A methionine sits on a helix, beside the edge of a beta strand, and lends its long, oily side chain to the site we are looking at. That site belongs to an RCK C-terminal domain-containing protein from Streptomyces, and our binder is a nanobody.

Here is the target: MRIEVAAGDDDDLRSLHAWLRDEPDLRRTASYDLLERPPGPGEMGSAADALQLITENGWSAANFVLALVTWRQTRRREPSVTVRRGEVVVAISSGDETEIRRAIAMLEEEGDEQGQSL

And here is the starting design: QVQLVESGGGLVRTGGSLRLSCAASGSDDPIESFKWYRQAPGLQREWIATILSENAVLYASSVEGRFTGSRENEETVYLYLNNLEPEDTAVYYCEVTLEESGASYWGQGTQVTVSS

This is the structural model for those sequences.
């Protein structure tokens, strides 16, 4: 399964990338890559636009959500997060882990590409 | 028996904004989700958003970033439509799904018309 995560700014995305890779079960069960854009006018160096993850056997949406929620709590201002799979986007503002787990679980079901079942 | 009341549709110019609402009543079974669909003339009904809570919303990528769903309480949701274009002209429908029974109910729809 391929997922893209957008969160706050470049610093937030780099922080999230490290956070997810520090969780052994998450690190073993997915690959995580920063998707960077070229520097814009007046910018120094590239900036991360999203975090792509490709899930493997044993990946757990519940563990991912727990890591995501706890990571957001470490940020000075809890950044908004979007999680994309194909044509479906989950928007996460602040929150109840239970509701976020339901949303991510529904995103996993999107693999049938109907969109209407969501 | 669940009753749904959709409102907030109307006529707006390109680039304008509207707020749709969906209010459900008449059930002891908690509402699992509110879904928004739209149907333009001559087209099939299109899913656009699923609202689970005040903090968790799913969007079709075609409306992400422009439309915002929010849940006011257990029985009421809003859909904020921003930066509207003529292609957003449609009847917008709300569907609720009940948590325990899994039953679904639809509203009558609210018309959104975007003029250039």
């Amino acid at each position: 399964m391929r997922i893209e995560v957008a969160a706050g700014d470049d610093d937030d995305l780099r922080s999230l990338h490290a956070w997810l890779r520090d969780e052994p079960d998450l690190r073993r069960t997915a690959s995580y890559d920063l998707l960077e854009r070229p520097p814009g006018p007046g910018e120094m160096g590239s900036a991360a636009d999203a975090l792509q993850l490709i899930t493997e056997n044993g990946w757990s949406a519940a563990n991912f959500v727990l890591a995501l929620v706890t990571w957001r709590q470490t940020r000075r201002r809890e950044p908004s997060v979007t999680v994309r799979r194909g044509e479906v986007v989950v928007a996460i503002s602040s929150g109840d882990e239970t509701e976020i787990r339901r949303a991510i679980a529904m995103l996993e079901e999107e693999g049938d590409e109907q969109g209407q079942s969501l | 028996q669940v009753q749904l009341v959709e409102s907030g549709g109307g006529l707006v110019r390109t680039g304008g904004s509207l707020r749709l609402s969906c209010a459900a009543s008449g059930s002891d079974d908690p509402i699992e989700s509110f879904k928004w669909y739209r149907q333009a003339p001559g087209l099939q009904r299109e899913w656009i958003a699923t609202i689970l809570s005040e903090n968790a919303v799913l969007y079709a990528s075609s409306v992400e970033g422009r439309f915002t769903g929010s849940r006011e309480n257990e029985e009421t949701v809003y859909l904020y439509l921003n930066n509207l274009e003529p292609e957003d002209t449609a009847v917008y429908y709300c569907e609720v799904t009940l948590e325990e029974s899994g039953a679904s109910y639809w509203g009558q729809g609210t018309q959104v018309t975007v003029s250039s």

Every structure and outcome here is a prediction, with no measured affinity behind it. Numbering runs sequentially along each chain, following no antibody scheme.

The methionine is the target's M106, and it shares its helix with E99, R102 and A103. At the start, the binder's L52 and L58, both in CDR2, rest against that helix, while its N55, V57, Y59 and S61 pair backbone to backbone with the target's S93, A91, V89 and E87. Each step makes its replacements in the best design so far, which we call the incumbent.

We begin with K to E at position 35 and S to Y at position 53. After these replacements, predicted affinity is far lower. In the incumbent, K35 of CDR1 has no steady partner, and S53 lies against the target's E99. The variant has no reliable pose, so we can only infer that the ring crowds this spot or that the charge reversal is costly.

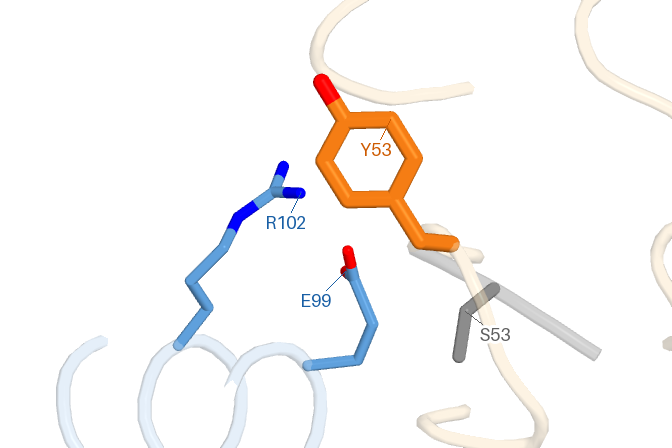
S to Y at position 53 is laid onto the earlier pose, with the old side chain gray, the new one orange, and target E99 and R102 blue. Throughout, dashed lines are the polar contacts of just the one model drawn; the text counts only contacts that most of the models share.

Next come L to N at position 52, S to A at 53 and N to R at 55. This variant seems, by prediction, to bind far less strongly than the incumbent. L52 covers the target's A103 and M106, a greasy surface that polar asparagine may suit poorly. Arginine, meanwhile, may be too long to reproduce N55's hydrogen bonds to target S93 and S94.

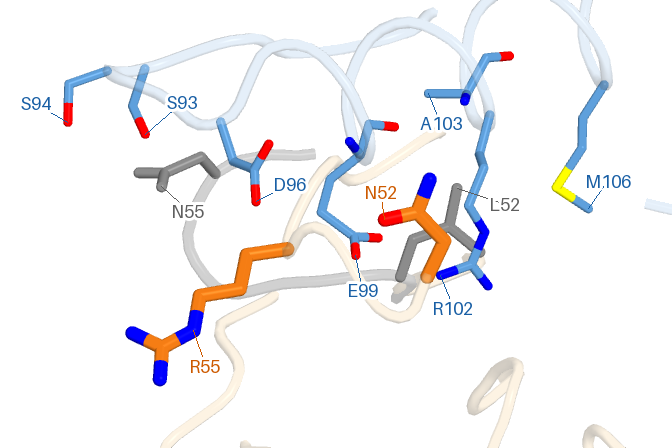
N to R at 55 and L to N at 52 are overlaid near target S93, S94, A103 and M106.

Now take L to Y at position 52, N to G at 55 and Y to W at 59. The computed interface is much worse than the incumbent's. Glycine removes the side chain that bonds to target S93, and larger groups arrive where L52 meets the helix and Y59 meets target A91. Any of these could be responsible.

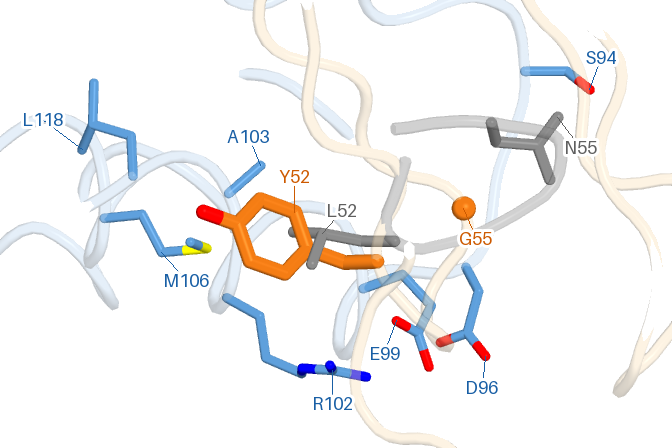
L to Y at 52 and N to G at 55 are overlaid beside target S94, R102 and M106.

The binder is next altered by L to T at position 52, E to L at 54 and Y to R at 59. Its modelled grip is greatly loosened. E54 only grazes target S93, so suspicion falls on the others: threonine offers the helix less hydrocarbon, and arginine puts a charge where a ring lay on target A91.

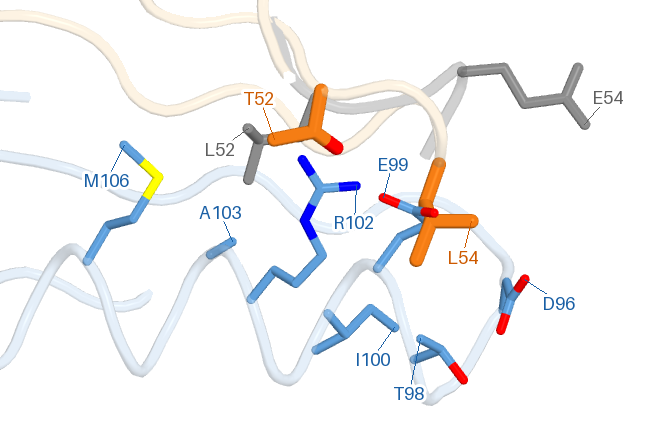
L to T at 52 and E to L at 54 appear on the earlier pose, with target E99, R102 and M106.

Consider E to Y at position 32, L to W at 52 and N to F at 55. Versus the incumbent, this is predicted to be much the weaker binder. E32, in CDR1, holds target R102 through its backbone, which tyrosine could in principle also do. Likelier problems are tryptophan's bulk and phenylalanine's inability to make N55's side-chain hydrogen bonds.

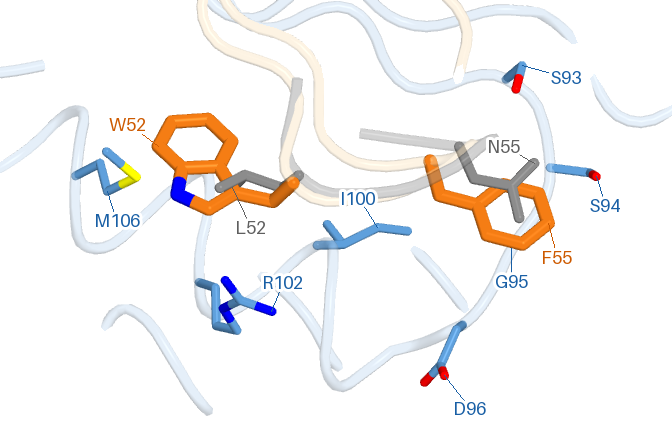
L to W at 52 and N to F at 55 are overlaid near target S93, S94, R102 and M106.

The following step combines E to Y at position 32, K to V at 35 and L to H at 52. Relative to the incumbent, it makes the computed interaction far weaker. Histidine is flatter and more polar than the leucine lying on target A103 and M106, but without a dependable pose we cannot clear the CDR1 replacements.

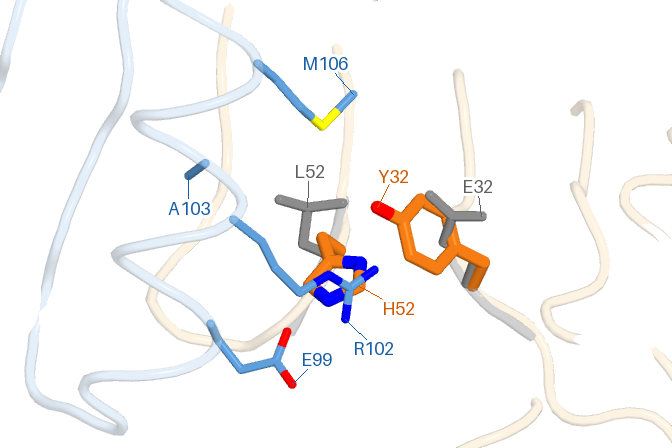
L to H at 52 and E to Y at 32 appear on the earlier pose, with target R102, A103 and M106.

After T to F at position 50 and V to M at 57, both in CDR2, expected affinity is far lower. T50 just brushes target M106, and there may be too little room there for a phenyl ring. V57 bonds to target A91 through its backbone, which methionine should preserve, so phenylalanine is the more plausible cause.

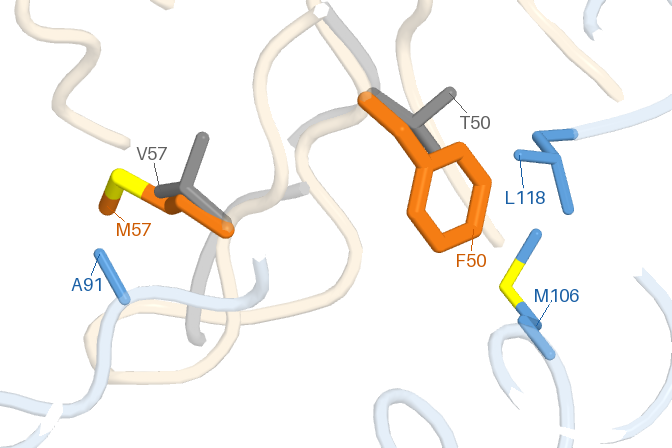
T to F at 50 and V to M at 57 are overlaid beside target A91, M106 and L118.

With E to W at position 32 and L to W at 52, the modelled variant appears to bind far less strongly than the incumbent. Both original residues touch target R102. Tryptophan can stack against arginine, but two such large rings may be more than this stretch of helix can accommodate.

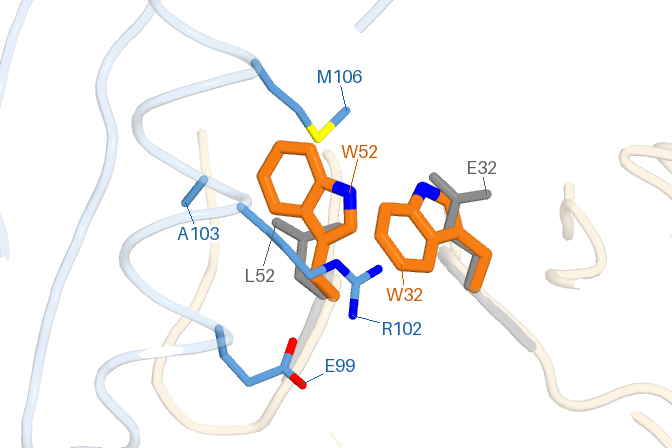
L to W at 52 and E to W at 32 are overlaid near target E99, R102 and M106.

Then we have E to S at position 32, S to G at 53 and L to Y at 58. The predicted interface falls well below the incumbent's. L58 fits between the target's strand and helix, touching V88, V90, A103 and M106. Tyrosine may overfill that hydrophobic groove, while glycine gives up the side chain beside target E99.

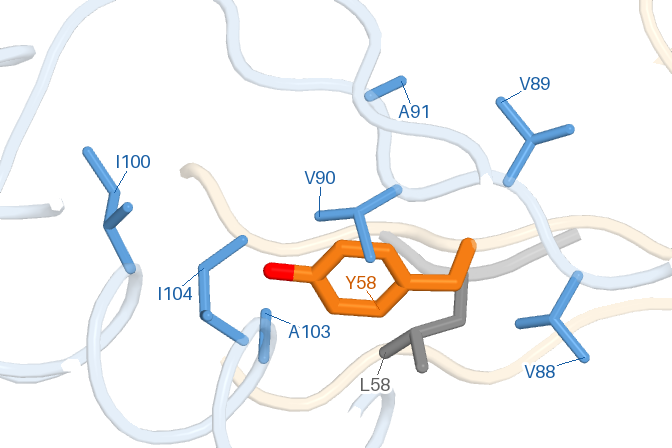
L to Y at 58 sits on the earlier pose, among target V88, V90 and A103.

We now alter the binder by V to Q at position 57, L to Y at 58 and Y to R at 59. Its computed hold slackens sharply. This stretch runs along the target's V89 to A91, a nonpolar strand, and each replacement adds polarity. That mismatch is a plausible cause, though the variant's placement is too uncertain to confirm it.

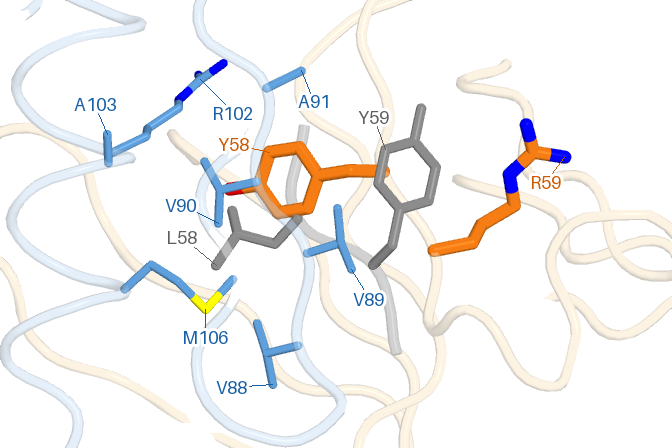
L to Y at 58 and Y to R at 59 are shown with target V88 to A91, A103 and M106.

Our next pair is L to Y at position 52 and S to D at 53. Against the incumbent, this variant is expected to be by far the weaker binder. Aspartate would bring a negative charge to where serine touches the target's acidic E99, inviting repulsion, and tyrosine may fit the helix less neatly than leucine.

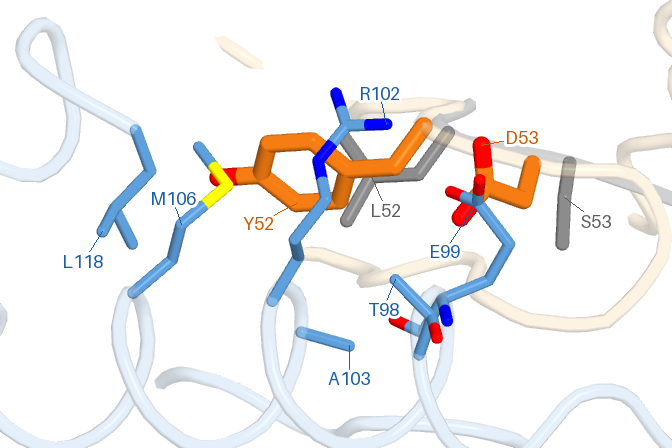
L to Y at 52 and S to D at 53 are overlaid beside target E99, R102 and M106.

Together, E to K at position 32, L to I at 52 and L to G at 58 make the predicted interaction neither appreciably stronger nor weaker, so the incumbent stays. I52 keeps leucine's helix contacts, but K32 only skims target R102, and G58 leaves the groove nearly untouched. Elsewhere, binder K35 gains a salt bridge to target E110, binder W47 settles against that same glutamate, and the binder's own E99 pairs with target R102. These gains may offset the losses.

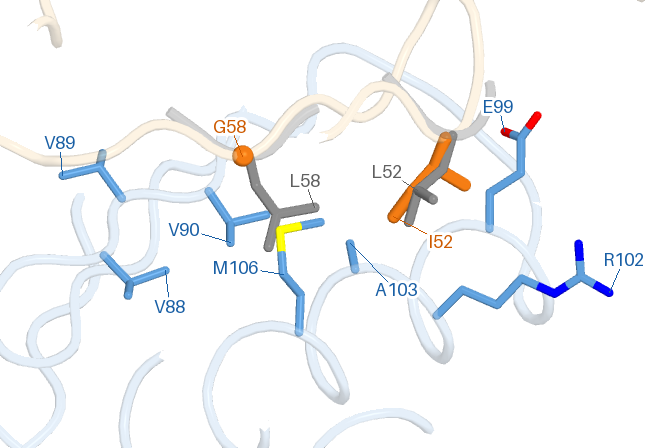
L to I at 52 and L to G at 58 are shown with target V90, R102, A103 and M106.

After L to I at position 52 and V to A at 57, predicted affinity is higher. I52 rests on target R102 and A103, giving up leucine's contact with M106, and A57 keeps the backbone bond to target A91. The contacts do not explain the gain, and neither replacement can claim it alone. Both are carried forward in the new incumbent.

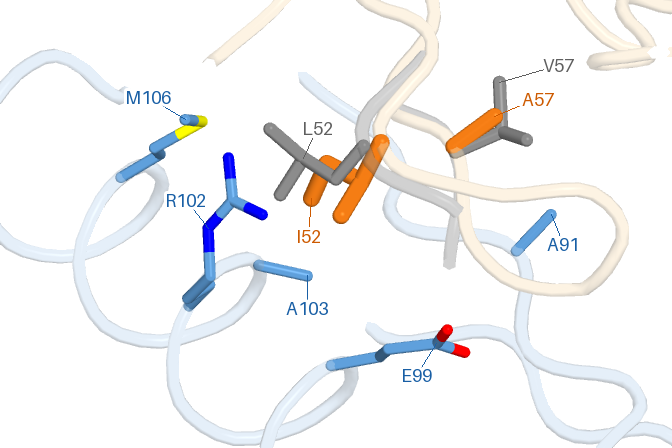
L to I at 52 and V to A at 57 are shown with target A91, R102, A103 and M106.

On that background come E to D at position 32, S to G at 53 and A to K at 56. In the prediction, this variant seems to bind much less strongly. The incumbent's S53 hydrogen-bonds to target E99, and glycine removes its hydroxyl. Lysine might pair with that glutamate, yet may be too long for the space A56 occupies.

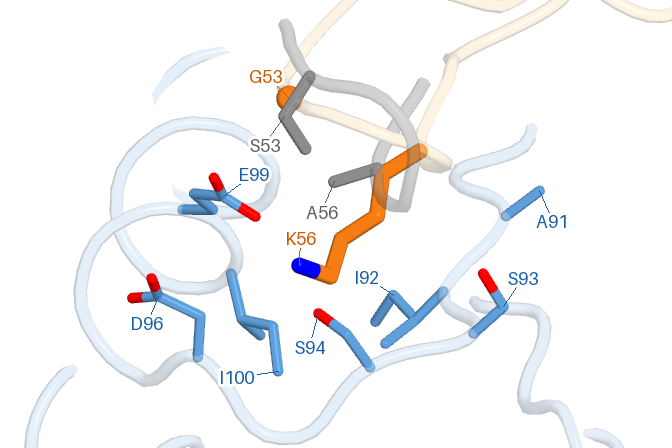
A to K at 56 and S to G at 53 are overlaid near target S93, E99 and I100.

Now take P to D at position 30, E to L at 32 and A to V at 56. The computed interface is better than the incumbent's. L32 keeps the backbone bond to target R102 and also lies against that residue. V56 retains alanine's contact with target E99 and reaches I100. Position 30, in CDR1, has no steady contact before or after. Added nonpolar packing plausibly helps, though we cannot apportion credit, and all three replacements join the incumbent.

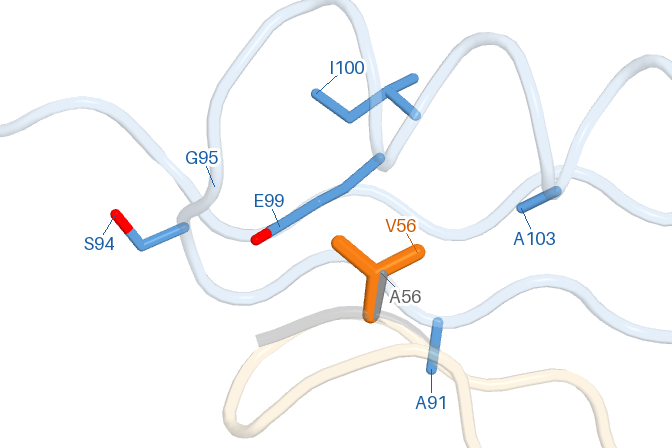
A to V at 56 is shown with target A91, E99, I100 and A103.

The binder is then altered by A to M at position 57 and Y to V at 59. Its predicted grip stays about as it was, and the incumbent is kept. Both backbone bonds survive, and M57 takes over the packing against target A91 that Y59 supplied. Binder L58 also picks up target V88, and binder E64 forms a salt bridge with target R84, without evident net benefit.

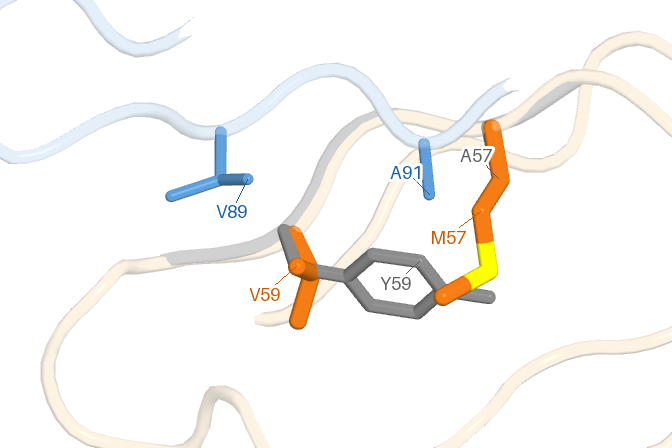
Y to V at 59 and A to M at 57 are shown with target V89 and A91.

Consider I to A at position 52, A to M at 57 and L to H at 58. Versus the incumbent, this is modelled as a far weaker binder. We have just seen M57 tolerated, which points to the other two. Alanine would cover less of the helix, and histidine puts a polar ring where leucine meets target V90, A103 and M106.

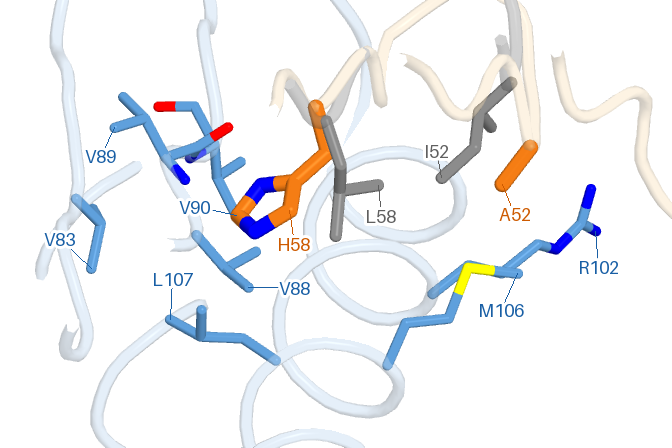
L to H at 58 and I to A at 52 are overlaid near target V90, R102 and M106.

The best design overall therefore carries D30, L32, I52, V56 and A57. It is predicted to bind far better than the start, with a confidently modelled interface.

Here is its sequence: QVQLVESGGGLVRTGGSLRLSCAASGSDDDILSFKWYRQAPGLQREWIATIISENVALYASSVEGRFTGSRENEETVYLYLNNLEPEDTAVYYCEVTLEESGASYWGQGTQVTVSS

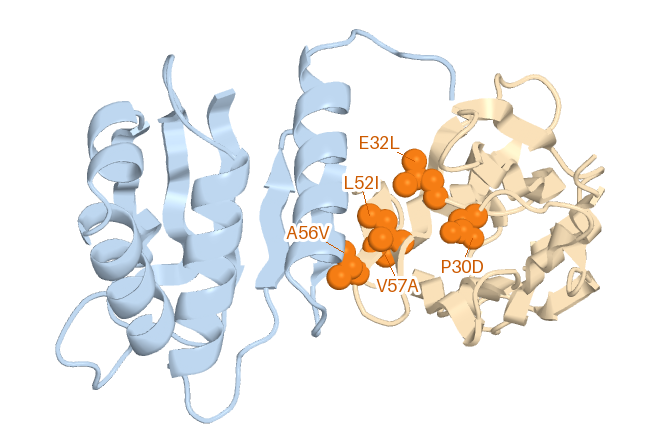
The whole final complex has the target in pale blue, the binder in pale orange, and side chains changed from the start as orange spheres.

So what does this target want? The predictions favor a binder whose positions 55, 57, 59 and 61 pair with the target's backbone from S93 to E87. Side chains at 57 and 59 have some latitude, while the best design keeps the small hydrogen-bonding N55 and S53, facing target S93 and E99. Against the helix, the predictions favor medium-sized aliphatic residues: isoleucine or leucine at 52, valine at 56 and leucine at 32. Leucine at 58 fills the groove beside target M106, although glycine is tolerated in one variant with new contacts elsewhere.

They disfavor designs with rings at 50, 52, 53 or 58, polar or tiny residues at 52, an acid at 53, or long positive side chains at 55, 56 or 59. Since the replacements always come in combination, each of these preferences remains an inference.